# Nanobody variants against a PqqD family protein

The target is a PqqD family protein from Parvularculaceae.

Target sequence: MYVVPDRVVAAPVPEGVAILNTQTNRYYTLNSVGEYIWRGLCDGQTSDVIIAGLAETYDVEASRAEADLSALLSQLENAGLIAQSNEPA

Starting nanobody, numbered sequentially: QVQLVESGGGLAKPGGSLRLSCVATGTSSYLDIGGWYRQAPGKDRELVAEIMAFSFAEYADSVKGRFTISRDDAKNAVYLQMSDLKSEDTAVYYCNIDLRSYDPKRSDSYNYWGQGTRVTVSS

Structure prediction before any mutation:
């Protein structure tokens, strides 16, 4: 399960969402499709739910969406924008 | 064979705008990662902006809020919209593109550099 660290802030922009990692001071953007994914991650949705929503809402091949989502998750984690939860509640 | 067609550079005044384009042709592979790099005289080449899946993009500190990278997957194209240009933005800008095969059993990706597009910002 992914969580968004407290040091990560996001704000909407006309093209999607802008994201700042306040720990690294690095700036990122995502388009509207990426913003949909970002909101899903913030809401704790699973990859299966996010992929289903993408296929329903956008013109994206399912196999392409799965591969692209997997790559995006890795990139977001490497950027410190999401983290896997290892802590008990 | 892959060819990168770069365009959009030139002369601008401070505060002006330019839009760089880079189109990859001659391939059935798809755009995996796209980016723009720049090299000013006497300096090392530096990343300006990089764009990945779902237009996940990262920007150099010096250009954030002023430059926007975008992609058009149907055209295998990467664009850089440069606004509020400053003299410090004067450089040769290079497109860099990773292309990837559709075949999952052949997960090769290949990296290509453009020849460079000069951008000059002078008062």
């Amino acid at each position: 399960m992914y969580v968004v660290p407290d040091r990560v802030v996001a704000a909407p922009v006309p093209e999607g969402v802008a994201i700042l990692n306040t720990q690294t001071n690095r700036y990122y953007t995502l388009n509207s499709v990426g913003e949909y994914i970002w909101r899903g991650l913030c809401d704790g949705q699973t990859s299966d739910v996010i992929i289903a929503g993408l296929a329903e809402t956008y013109d994206v091949e399912a196999s392409r969406a799965e591969a692209d989502l997997s790559a995006l998750l890795s990139q977001l984690e490497n950027a410190g924008l999401i983290a896997q939860s290892n802590e008990p509640a | 064979q892959v060819q990168l067609v770069e365009s959009g550079g030139g002369l601008a005044k401070p505060g002006g705008s330019l839009r760089l384009s880079c189109v990859a042709t001659g391939t059935s592979s798809y755009l995996d990662i796209g980016g723009w790099y720049r090299q000013a005289p006497g300096k090392d080449r530096e990343l300006v902006a990089e764009i990945m899946a779902f237009s996940f993009a990262e920007y150099a500190d010096s250009v954030k809020g002023r430059f926007t990278i975008s992609r058009d997957d149907a055209k295998n194209a990467v664009y850089l919209q440069m606004s509020d240009l400053k003299s410090e933005d004067t450089a040769v800008y290079y497109c860099n593109i990773d292309l990837r095969s559709y075949d999952p059993k052949r997960s090769d990706s290949y990296n290509y550099w453009g020849q460079g597009t000069r951008v000059t910002v002078s008062s």

All structures and outcomes here come from computed predictions of the interface, not from measurements of binding.

## Variant 1: Y59F and Y102G

Predicted affinity is essentially unchanged. In the binder's CDR2, Y59 lies against target Y27 and shares a backbone hydrogen bond with it. F59 keeps the side-chain contact, though the hydrogen bond is no longer seen. In CDR3, Y102 only grazes target R64, and G102 makes no lasting contact. Neither the hydroxyl at 59 nor the ring at 102 seems essential. The starting design remains the reference.

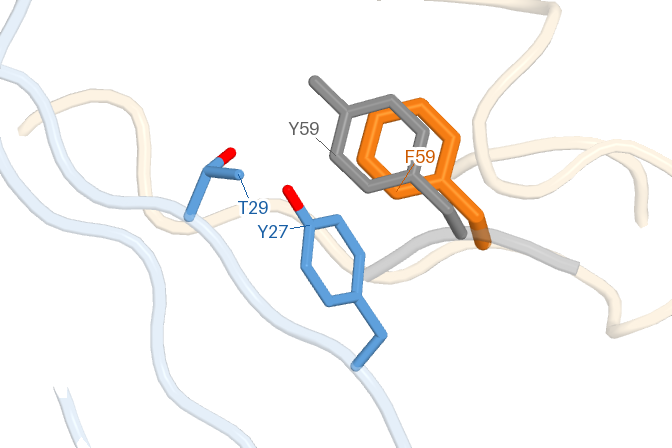
Y59F beside target Y27 and T29, with the old side chain in gray, the new one in orange and target residues in blue. Here and below, any dashes link polar atoms that lie close in one sampled model; the text follows the consensus of the predictions, so the two can differ.

## Variant 2: S55T

This mutation is predicted to destabilize the complex. Binder S55, in CDR2, touches target loop residue N31 and hydrogen-bonds to it. With T55, the nanobody cannot be placed reliably on the target. Threonine keeps a hydroxyl but branches close to the backbone, so the site may lack room or need a backbone shape that threonine resists. The mutation is dropped.

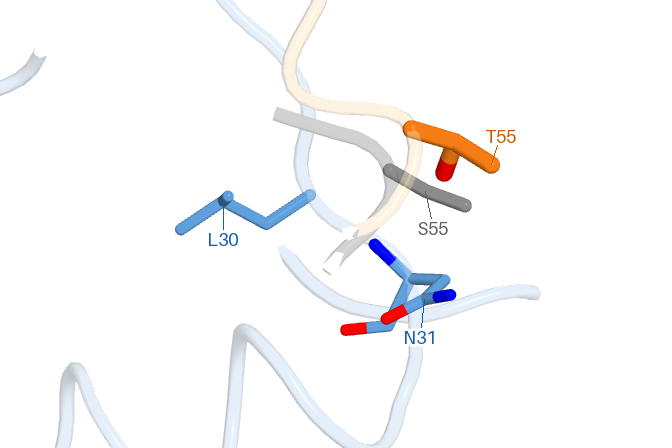
S55T with target L30 and N31.

## Variant 3: Y30L, F56Y and Y59P

The combination is expected to reduce affinity, and the model finds no dependable binding orientation. In the reference, Y30 of the binder's CDR1 just brushes target R64, whereas F56 of CDR2 nestles among target Y28, L30, L72, Q75, L76 and L81. Tyrosine could push a hydroxyl into that largely nonpolar pocket. Proline at 59 has no amide hydrogen and could disturb the backbone pairing with target Y27. The effects cannot be separated, and the reference stands.

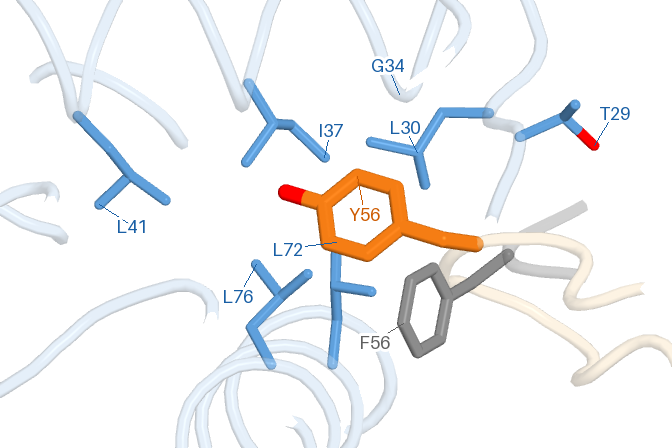
F56Y, overlaid on the earlier design's pose, with target T29, L30, G34, I37, L41, L72 and L76.

## Variant 4: Y30F and F56D

Predicted affinity decreases, and the position of the nanobody is uncertain. Y30F removes a hydroxyl from a binder residue at the fringe of the interface. F56D replaces the ring in the target's leucine-rich pocket with a short, charged side chain. Burying a carboxylate is costly, making F56D the likelier cause, although it is not tested alone. Neither mutation is kept.

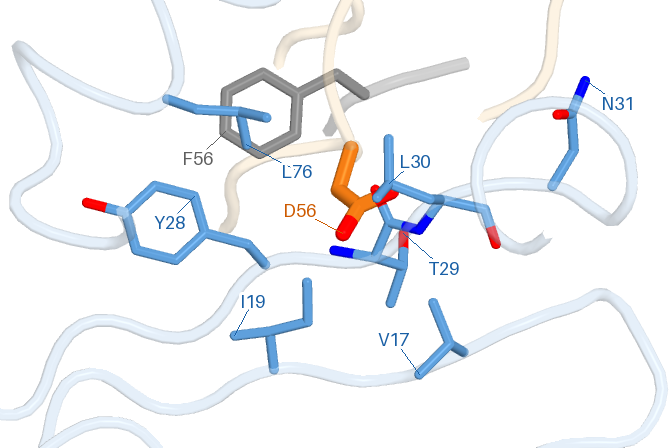
F56D, superimposed on the earlier design's pose, with target V17, I19, Y28, T29, L30, N31 and L76.

## Variant 5: S55G

S55G is predicted to stabilize the complex. The binder gives up the serine's hydrogen bond to target N31, and G55 makes only faint contact with target T29, L30 and N31. Contacts alone do not explain the gain. Together with S55T, it suggests that compactness or backbone freedom matters more than a hydroxyl between the binder's F54 and F56. This variant becomes the reference.

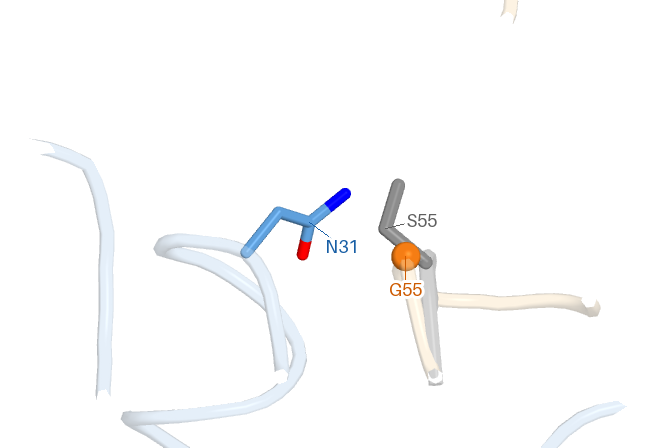
S55G next to target N31.

## Variant 6: F54Q, E58Q and Y59Q

Predicted affinity decreases sharply, and no trustworthy pose emerges. In the reference, binder F54 forms a backbone hydrogen bond with target N31 and rests against the helical residues V33, I37, D68 and L72. Binder E58 forms a salt bridge with target R26 and touches Y28, while binder Y59 contacts target Y27. The glutamines remove two aromatic rings and a charge from CDR2 at once, so the loss may have several sources. All are discarded.

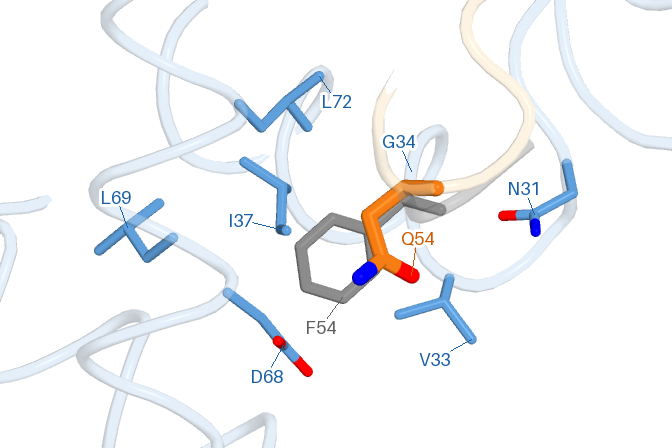
F54Q among target N31, V33, G34, I37, D68, L69 and L72.

## Variant 7: F54M, E58I and Y59W

These mutations are expected to reduce affinity greatly, again leaving the binding orientation unresolved. Methionine at binder position 54 is nonpolar but lacks the flat, rigid ring that meets the target helices. I58 cannot pair with the charge of target R26, and W59 adds bulk beside target Y27. Hydrophobicity alone appears insufficient across these positions, though no single mutation can be blamed. The S55G design remains the reference.

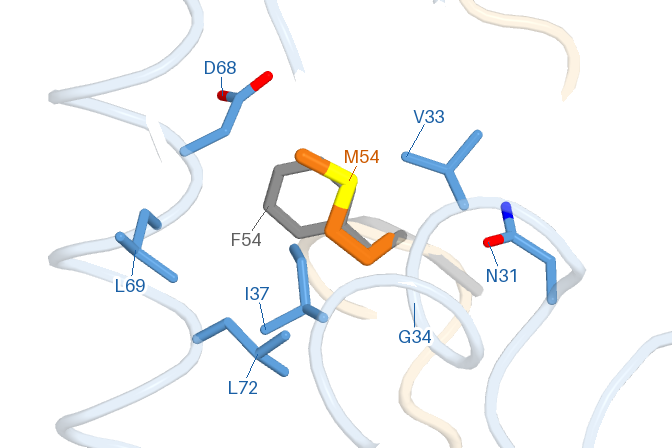
F54M among target N31, V33, G34, I37, D68, L69 and L72.

## Variant 8: D32F and Y59I

Predicted affinity increases. In the binder's CDR1, D32 has no persistent target contact, whereas F32 reaches A71 on a target helix. I59 stays against target Y27 and restores the backbone hydrogen bond that is absent from the S55G design. Other contacts appear too: binder M52 with target A71, binder A53 with target D68, and binder F54 with target L69.

A ring can cover the small nonpolar surface of alanine, and isoleucine favors an extended backbone suited to pairing with a strand. Either or both may help. The pair is carried into the new reference.

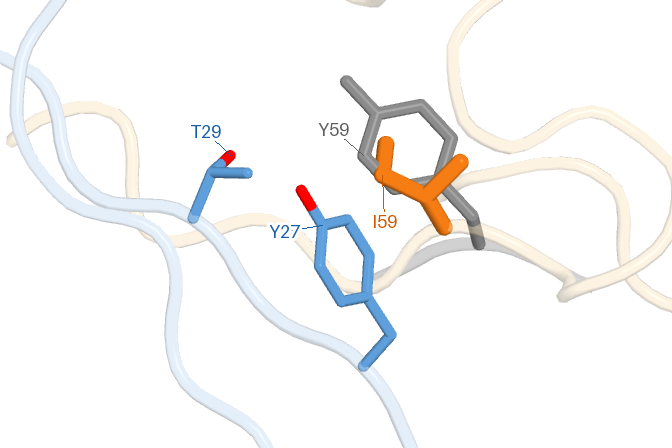
Y59I beside target Y27 and T29.

## Variant 9: A53R and D98L

The pair is predicted to destabilize the complex. Binder A53, in CDR2, sits against target D68. R53 forms a salt bridge with that aspartate but also comes near the positive charge of target R64, and binder F54 loses its contact with target L69. Position 98 in CDR3 has no stable target contact with either side chain. Charge repulsion or a shifted F54 may outweigh the salt bridge, and an indirect effect of D98L is possible. The reference is unchanged.

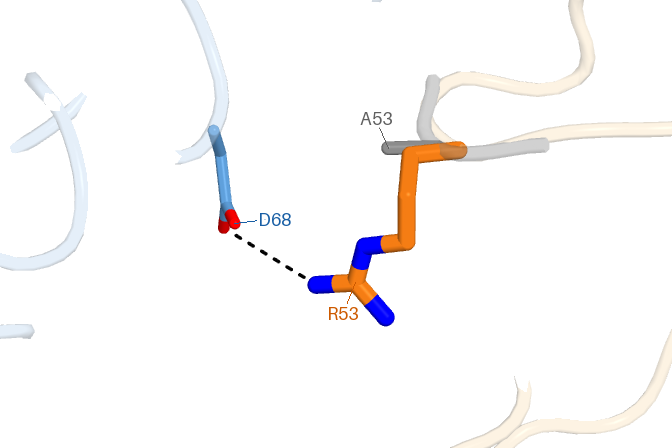
A53R with target D68.

## Variant 10: A53R, Y102T and N111D

Predicted affinity decreases here as well. Binder R53 again forms a salt bridge with target D68. In CDR3, T102 replaces the tyrosine's glancing contact with target R64 by a hydrogen bond involving the backbone, while position 111 stays away from the interface.

No close approach of like charges appears this time, yet binder F54 again loses target L69. That shared loss suggests the long arginine unsettles its neighbor, although A53R is never isolated. This variant is set aside.

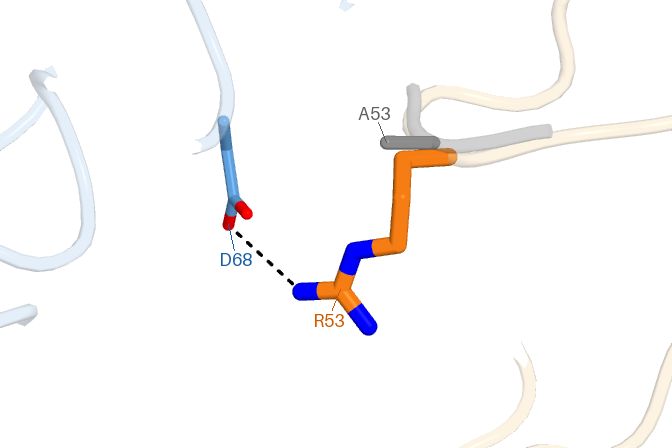
A53R and target D68 in this variant.

## Variant 11: M52A, Y102T and K105R

This set is expected to enhance affinity. Binder M52, in CDR2, contacts target A71 and Q75, whereas A52 only skims Q75. In CDR3, T102 loses the tyrosine's marginal contact with target R64, and neither lysine nor arginine at 105 engages the target consistently. The mutated residues gain no contacts that explain the result. A smaller residue at 52 might let the binder settle against the helix, but credit belongs to the whole set, which enters the reference.

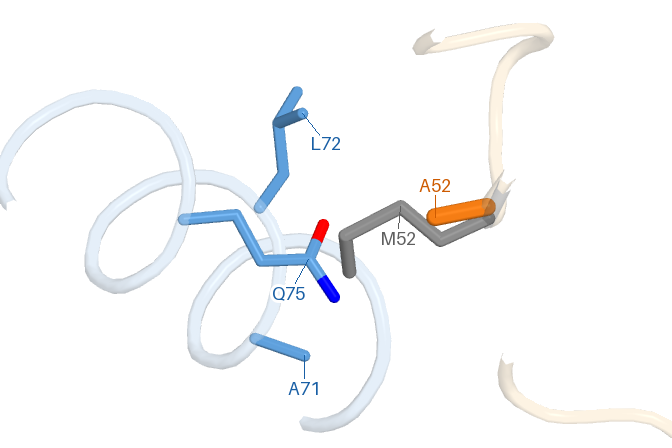
M52A facing target A71, L72 and Q75.

## Variant 12: F32M, F54Y and I59T

The mutations are predicted to destabilize the complex severely. Binder M32 retains only a trace of the phenylalanine's contact with target A71. Binder Y54 keeps target V33, G34, I37, D68 and L72 and adds a hydrogen bond to N31, but loses L69. Binder T59 loses the backbone hydrogen bond with target Y27 and hardly reaches that residue. Packing loosens at every mutated site, which probably outweighs the added hydrogen bond. None of these mutations is retained.

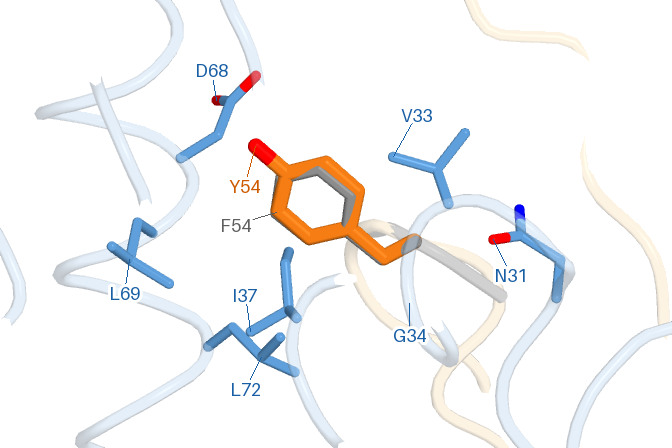
F54Y among target N31, V33, G34, I37, D68, L69 and L72.

## Variant 13: F32Y, A53T and F56L

A large decrease in predicted affinity follows. Binder Y32 preserves the contact with target A71. Binder A53 lightly touches target L72 in the reference, while T53 hydrogen-bonds to target Q75. Binder L56 still meets target Y28, L30, L72, Q75 and L76, but no longer reaches L81. Leucine may underfill the pocket that phenylalanine occupies, although the other mutations could contribute. The reference holds.

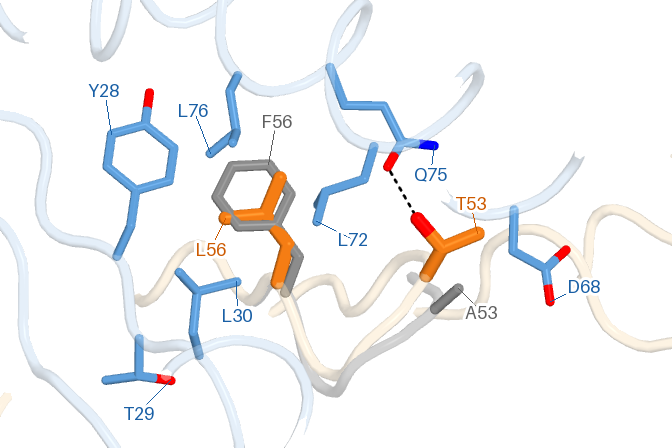
F56L and A53T with target Y28, T29, L30, D68, L72, Q75 and L76.

## Variant 14: F32Y, A53T and S101P

This variant is expected to reduce affinity, so it is not adopted. Binder Y32 lies against target A71 and adds a hydrogen bond to Q75. Binder T53 makes only slight contact with target D68, L72 and Q75, and CDR3 position 101 has no lasting contact before or after. The contacts offer no clear cause. The loss is smaller than in variant 13, consistent with an additional cost from F56L there.

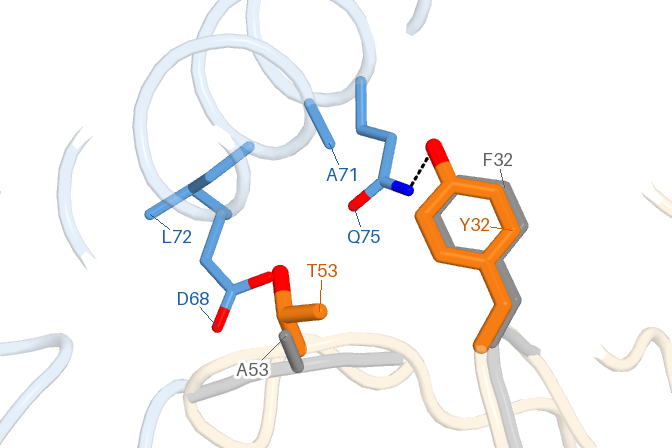
F32Y and A53T with target D68, A71, L72 and Q75.

## Variant 15: E58L

Predicted affinity decreases with this single mutation. Binder L58 touches target R26 and Y28 but cannot form the salt bridge that E58 makes with R26. Because nothing else is mutated, this is good evidence that the charge pair contributes more than nonpolar contact can replace. E58 stays.

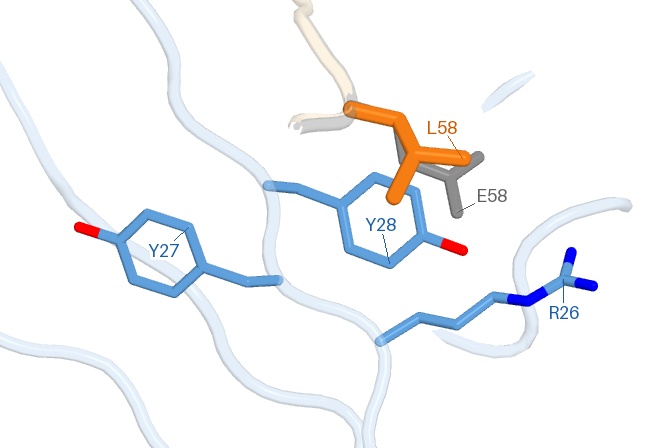
E58L beside target R26, Y27 and Y28.

## Variant 16: S101P

S101P leaves predicted affinity about the same. Neither serine nor proline at this binder position makes sustained contact with the target, and the reference is retained. The neutral result suggests that the loss in variant 14 comes from F32Y, A53T or both.

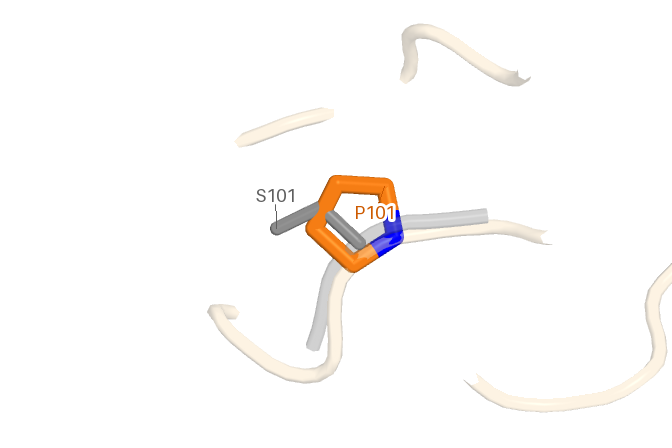
S101P, with no target residue close enough to be drawn.

## The final design and what the target favors

Variant 11 is the best design, carrying D32F, M52A, S55G, Y59I, Y102T and K105R. Its predicted affinity is far higher than that of the starting nanobody, and the modelled interface has moderate confidence.

Final sequence: QVQLVESGGGLAKPGGSLRLSCVATGTSSYLFIGGWYRQAPGKDRELVAEIAAFGFAEIADSVKGRFTISRDDAKNAVYLQMSDLKSEDTAVYYCNIDLRSTDPRRSDSYNYWGQGTRVTVSS

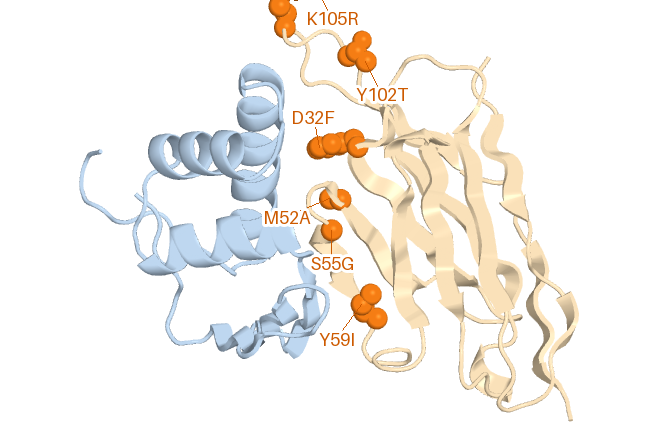
The final complex, with the target in pale blue, the binder in pale orange and side chains that differ from the start as orange spheres.

The predictions favor an interface carried by CDR2, with phenylalanine at binder positions 54 and 56. F54 lies against target V33, G34, I37, D68, L69 and L72, and F56 fills the pocket of target Y28, L30, L72, Q75, L76 and L81. Every variant replacing either ring fares worse, though each includes other mutations. Between the rings, glycine is preferred to serine, and threonine is disfavored.

Backbone hydrogen bonds join binder F54, A57 and I59 to target N31, T29 and Y27, respectively. Along this stretch, the predictions favor glutamate at 58 opposite target R26 and a hydrophobic residue at 59 against target Y27, which binder framework residue K64 also touches. On the helical side, the best design has F32 over target A71 and small alanines at 52 and 53, preferences drawn only from combined mutations. CDR3 contributes little direct contact.

The predictions argue against losing the charge at 58, enlarging 53, or putting polar or smaller side chains in place of the phenylalanines. An added hydrogen bond or salt bridge is no guarantee of higher predicted affinity, particularly when nonpolar packing loosens with it.